Target, an ORC1/DEAH AAA+ ATPase domain-containing protein from Cyanophyceae: MDGLLNSLYSARSVLVTSGEGMGKTYLVRRVWERLLAEGVVCEYFEPATPKTVLMAIADMAGVDIKNLEGRSKTVEVLKQELIQWFSVNRAVLIFDDAHYLEVKFRLWLKKLKDVGVPILLAATNPPRTDLFIYVPRIELKPLAE

Starting design, a 63-residue minibinder: MLEEIEKELARLRDIMFTLQRMFVAALENEDKKTDKIVRKLRREYTNRHFSLVKFYFELKAAQ

The site ran from a target helix bearing R29, W32, E33 and L36, across a strand and loop with E43, Y44 and E46, to a helix bearing T52, M55 and D59. Two binder helices lay against it. All structures and outcomes here were computed, and real binding may differ.

In trial 1, the E28N+V53M variant was predicted to bind less strongly than the starting design. Binder E28 had only grazed target K51 and T52, while V53 had rested on target E33 and A37. Methionine may have been too long there, but the variant had no reliable pose to show it.

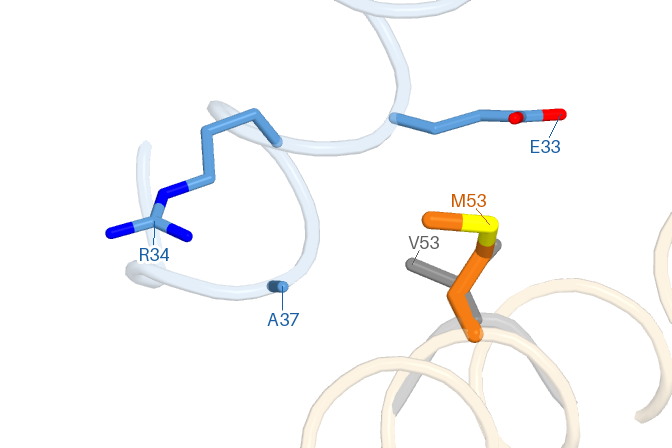
V53M overlaid on the earlier pose near target E33, R34 and A37, with the old side chain gray, the new one orange and target residues blue. In every panel, a dashed line is a polar contact in that particular model; the text goes by what most predictions agree on, which may be fewer bonds.

With R39L+V53I, in trial 2, the binder was expected to bind less avidly. The substitutions removed a positive charge at the fringe of target D59 and I65 and added a carbon facing target E33 and A37. The placement was again uncertain, leaving the cause open.

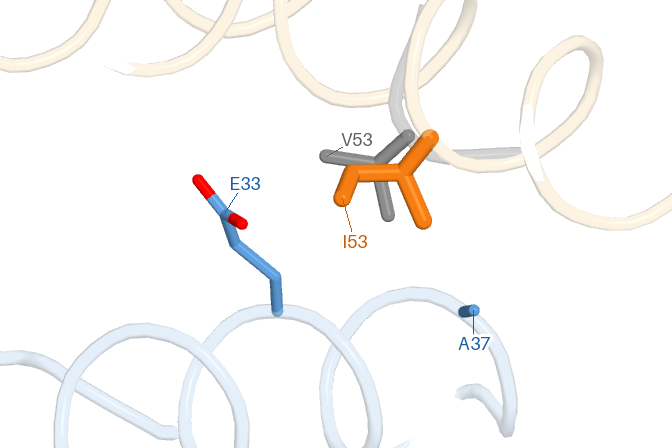
V53I overlaid on the earlier pose, with target E33 and A37.

Carrying L9I+R13K, the modelled complex of trial 3 appeared less stable. Binder L9 had scarcely reached target E33, whereas R13 had formed a salt bridge with it and lain against target W32 and the like-charged R29. Lysine keeps the charge but lacks the flat guanidinium group that suits an aromatic neighbour, a possible reason that the uncertain pose could not confirm.

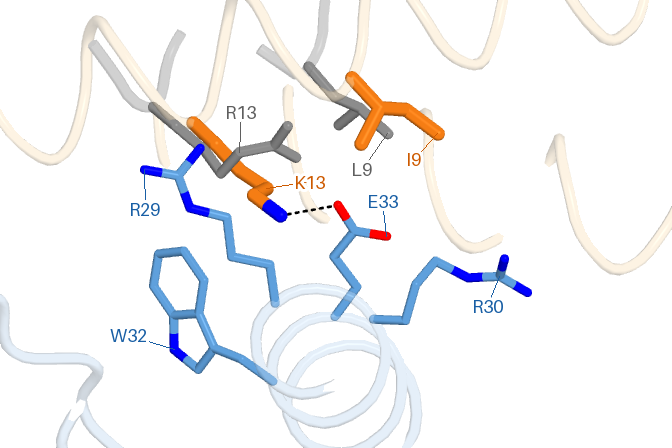
L9I+R13K, with target R29, R30, W32 and E33.

In trial 4, R21K+D35E greatly improved predicted binding and gave the best design so far. Binder K21 kept the salt bridge to target E46, and the longer E35 just reached target M55 and I65, where D35 had made no steady contact. The pose also shifted. Binder R13 left target R29 and traded its salt bridge with target E33 for packing against E33 and L36, while binder D14 paired with R29. Replacing a repulsion with an attraction plausibly helped, though neither substitution could be credited alone. Both were carried forward.

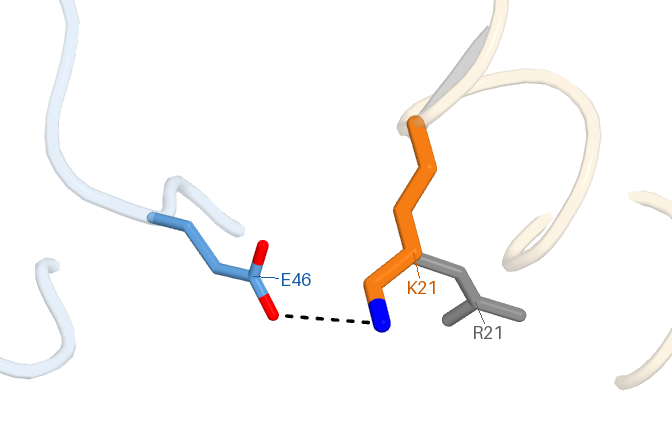
R21K beside target E46, with the old binder overlaid on the new pose.

The E28R+R39G variant of trial 5 was predicted to bind far less strongly than the best design so far. In the shifted pose, binder E28 had nestled against target A48, T49 and T52, hydrogen bonding to both threonines and the T49 backbone, and binder R39 had formed a salt bridge with target D59. Arginine cannot accept those hydrogen bonds and glycine offers no charge, which may be why no dependable pose emerged.

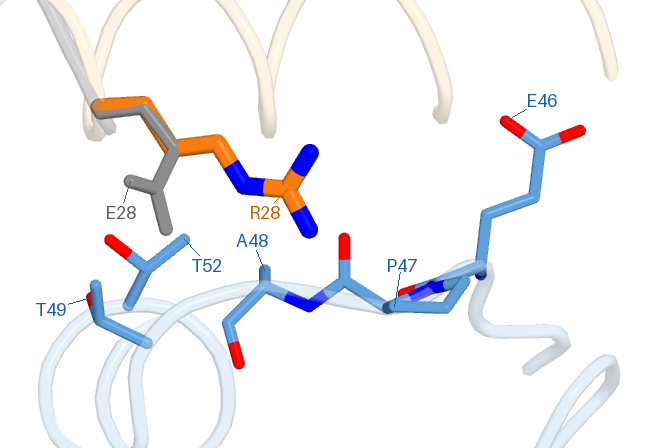
E28R overlaid on the earlier pose, with target E46, P47, A48, T49 and T52.

With E35D+F57Y, in trial 6, the binder was expected to bind much less avidly. Binder D35 lost the light touch on target M55 and I65, and Y57 lay on target R34 and A37, where F57 had met E38. The pose shifted, returning binder R13 to target R29 and breaking the salt bridge from binder D14. Since K21 was still present, it evidently could not guarantee the favorable arrangement by itself.

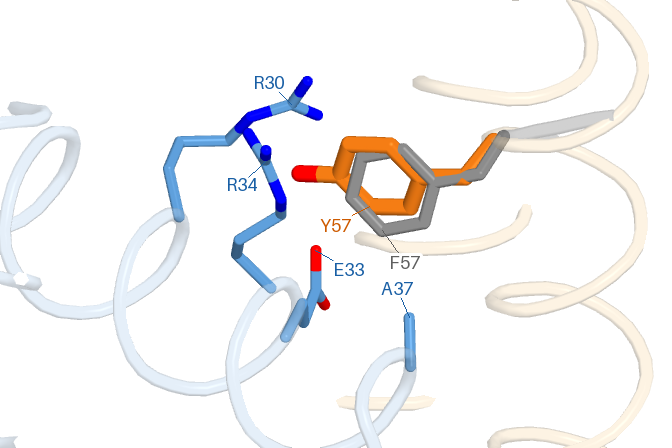
F57Y near target R30, E33, R34 and A37, with the old binder overlaid on the new pose.

Carrying L27I+R39K, the modelled complex of trial 7 appeared far less stable. Binder L27 had packed against target T52, M55 and A56, but the β-branched I27 sat against M55, I65, K66 and S72. The shorter K39 made no steady contact with target D59. Although binder E35 gained a salt bridge to target K66, target R29 again faced binder R13 and lost D14, suggesting that the overall seating mattered more than an extra ion pair.

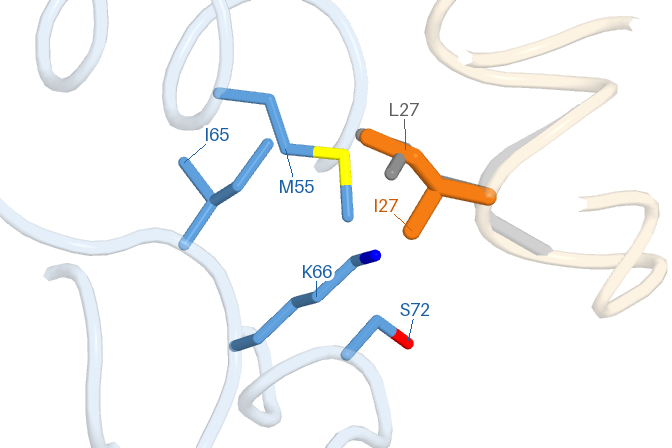
L27I near target M55, I65, K66 and S72, with the old binder overlaid on the new pose.

In trial 8, E28N+R39F severely impaired predicted binding. Asparagine is shorter than glutamate and uncharged, so it may have failed to hold target T49 and T52, and phenylalanine could not pair with target D59. Without a trustworthy pose, both explanations remained tentative.

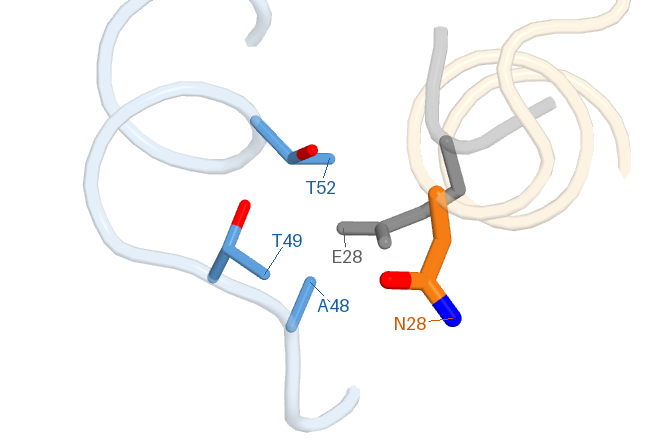
E28N, with target A48, T49 and T52.

The R13F+D14Q variant of trial 9 was predicted to bind less strongly. Binder F13 covered the same target W32, E33 and L36 as the arginine had. Binder Q14 escaped the like charge of target E33 but made only a hydrogen bond to target R29 in place of a salt bridge. That weaker pairing may have been the cost, although packing also changed elsewhere, with binder M16 leaving target W32 and binder V24 leaving target T52.

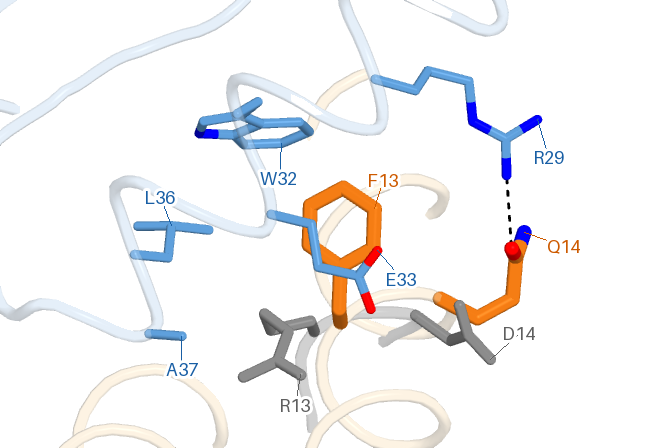
R13F+D14Q, with target R29, W32, E33, L36 and A37.

With F17I+K32L, in trial 10, the binder was expected to bind much less avidly. Binder F17 had lain against target R29, W32 and Y44, surroundings well suited to an aromatic ring. Removing binder K32 should have eased a repulsion from target K66, so the lost ring was the likelier cause, though the variant could not be placed with confidence.

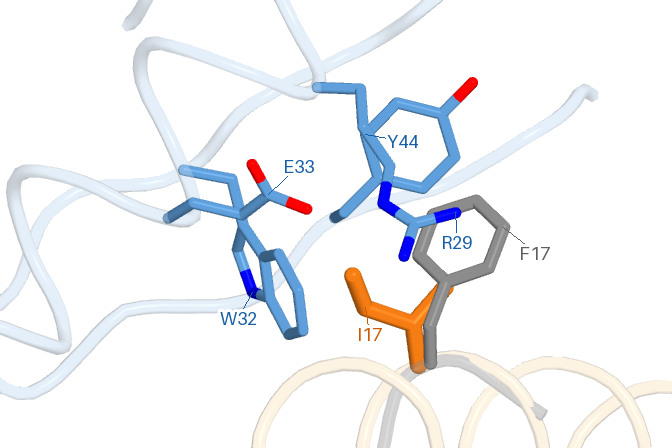
F17I overlaid on the earlier pose, with target R29, W32, E33 and Y44.

Carrying R13W+R39H, the modelled complex of trial 11 appeared far less stable, and its pose was unresolved. Tryptophan may have crowded target W32, E33 and L36, where binder R13 had packed. Histidine, short and mostly neutral, was also an unlikely replacement for the salt bridge to target D59.

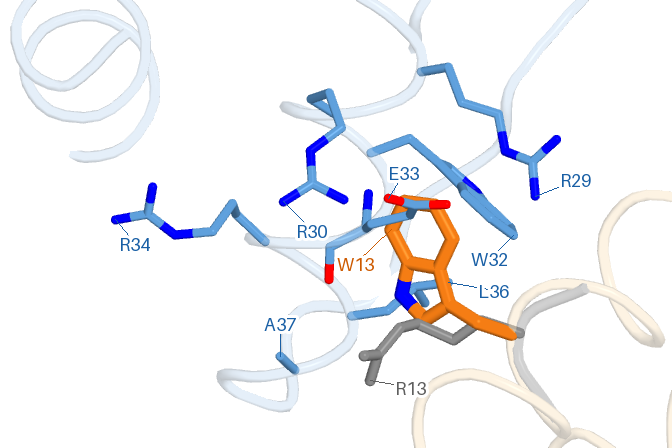
R13W overlaid on the earlier pose, with target R29, R30, W32, E33, R34, L36 and A37.

In trial 12, K21H+H49N probably made little difference to predicted binding, and it was not kept. Binder H21 only brushed target E46, giving up the salt bridge, and the smaller N49 only brushed target L36. Binder F50 gained packing on target V41, while R13 and L27 each lost some. Either the original contacts at 21 and 49 contributed little, or the changes offset one another.

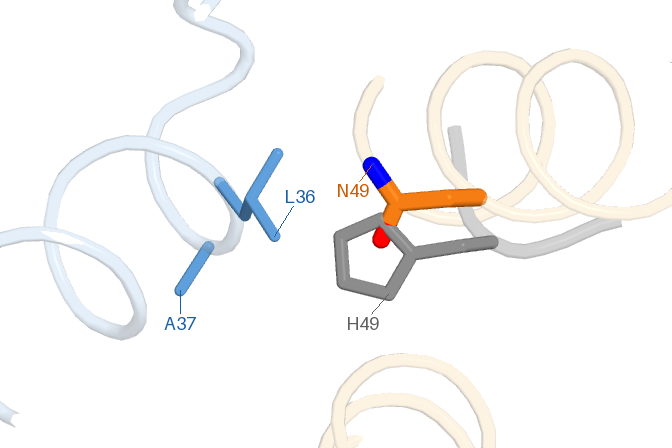
H49N, with target L36 and A37.

The T46R+H49Y variant of trial 13 was predicted to bind more strongly and became the best design so far. Binder T46 had made no steady contact, but R46 reached target D59 for a salt bridge and packed against target M60. Binder Y49 kept the packing on target L36 and added hydrogen bonds to the backbone of L36 and A37, at the end of their helix. Binder F50 and V53 also settled onto target V41 and G39, respectively. Both longer side chains found new partners, so either or both could have supplied the gain, and both were carried forward.

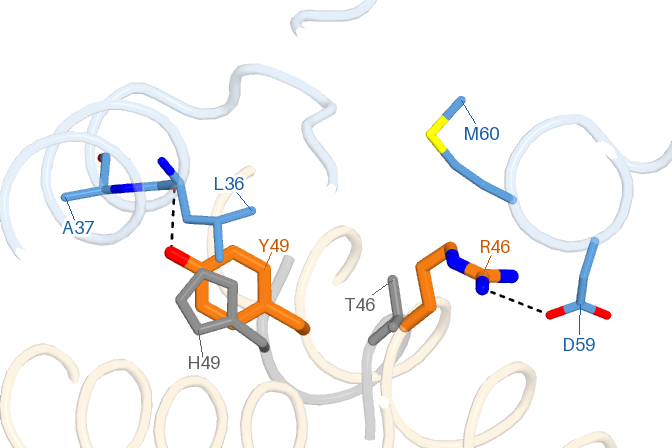
T46R+H49Y, with target L36, A37, D59 and M60.

With F17D+L27M, in trial 14, the binder was expected to bind much less avidly. Binder M27 kept the leucine's contacts with target T52 and M55. Binder D17 gave up packing on target R29, W32 and Y44 for a salt bridge with R29, which binder D14 then lost. The ion pair had merely changed hands while the aromatic packing vanished, making position 17 the more likely cause.

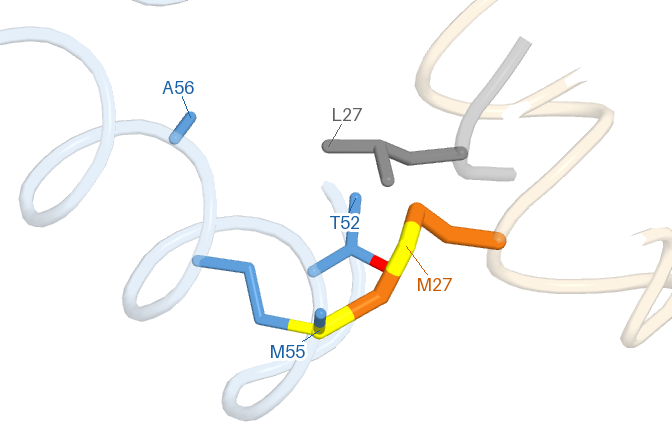
L27M, with target T52, M55 and A56.

Carrying F17R+R39L, the modelled complex of trial 15 appeared far less stable and had no reliable pose. Binder R17 would have brought a positive charge toward target R29 in place of the ring, and L39 could not keep the salt bridge to target D59. Either could have accounted for the drop.

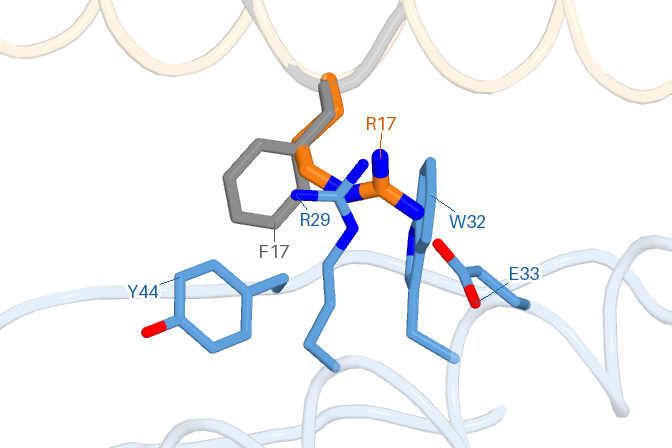
F17R overlaid on the earlier pose, with target R29, W32, E33 and Y44.

In trial 16, R42A+R46L severely impaired predicted binding. Binder R42 had formed salt bridges with target E43 and D59, and binder R46 with D59. The variant's placement was uncertain, but removing two positive charges from this acidic patch offered a plausible explanation.

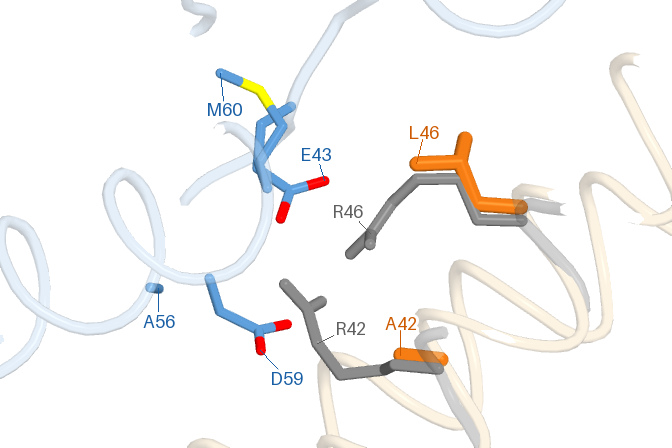
R42A+R46L overlaid on the earlier pose, with target E43, A56, D59 and M60.

The best design overall was that of trial 13, carrying R21K+D35E+T46R+H49Y, with a confidently modelled interface and far stronger predicted binding than the start: MLEEIEKELARLRDIMFTLQKMFVAALENEDKKTEKIVRKLRREYRNRYFSLVKFYFELKAAQ

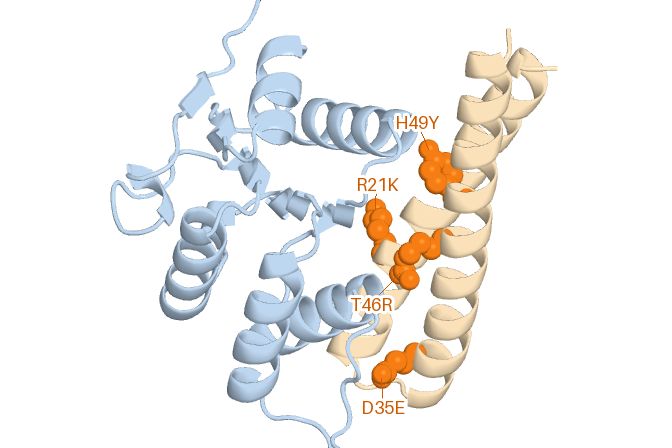
The whole final complex, with the target pale blue, the binder pale orange and side chains that differ from the start as orange spheres.

Substitutions were always tested in pairs, so the lessons for single positions remain inferences. The predictions favored an aromatic ring at binder position 17 against target W32 and Y44, an acid at 14 to pair with target R29, and arginine at 13 lying on target W32 and L36. They favored leucine at 27 on target T52 and M55, glutamate at 28 to hydrogen bond with target T49 and T52, and glutamate over aspartate at 35. On the second binder helix, they favored arginines at 39, 42 and 46, which joined R43 around target D59, and tyrosine at 49 to reach the backbone of target L36 and A37, with F50 packing alongside. The salt bridge from binder position 21 to target E46 seemed more dispensable. The changes to avoid, by these predictions, were removing the ring at 17, replacing the acid at 28, shortening or neutralizing the arginines facing target D59, and shifting the pose so that binder R13 confronted target R29.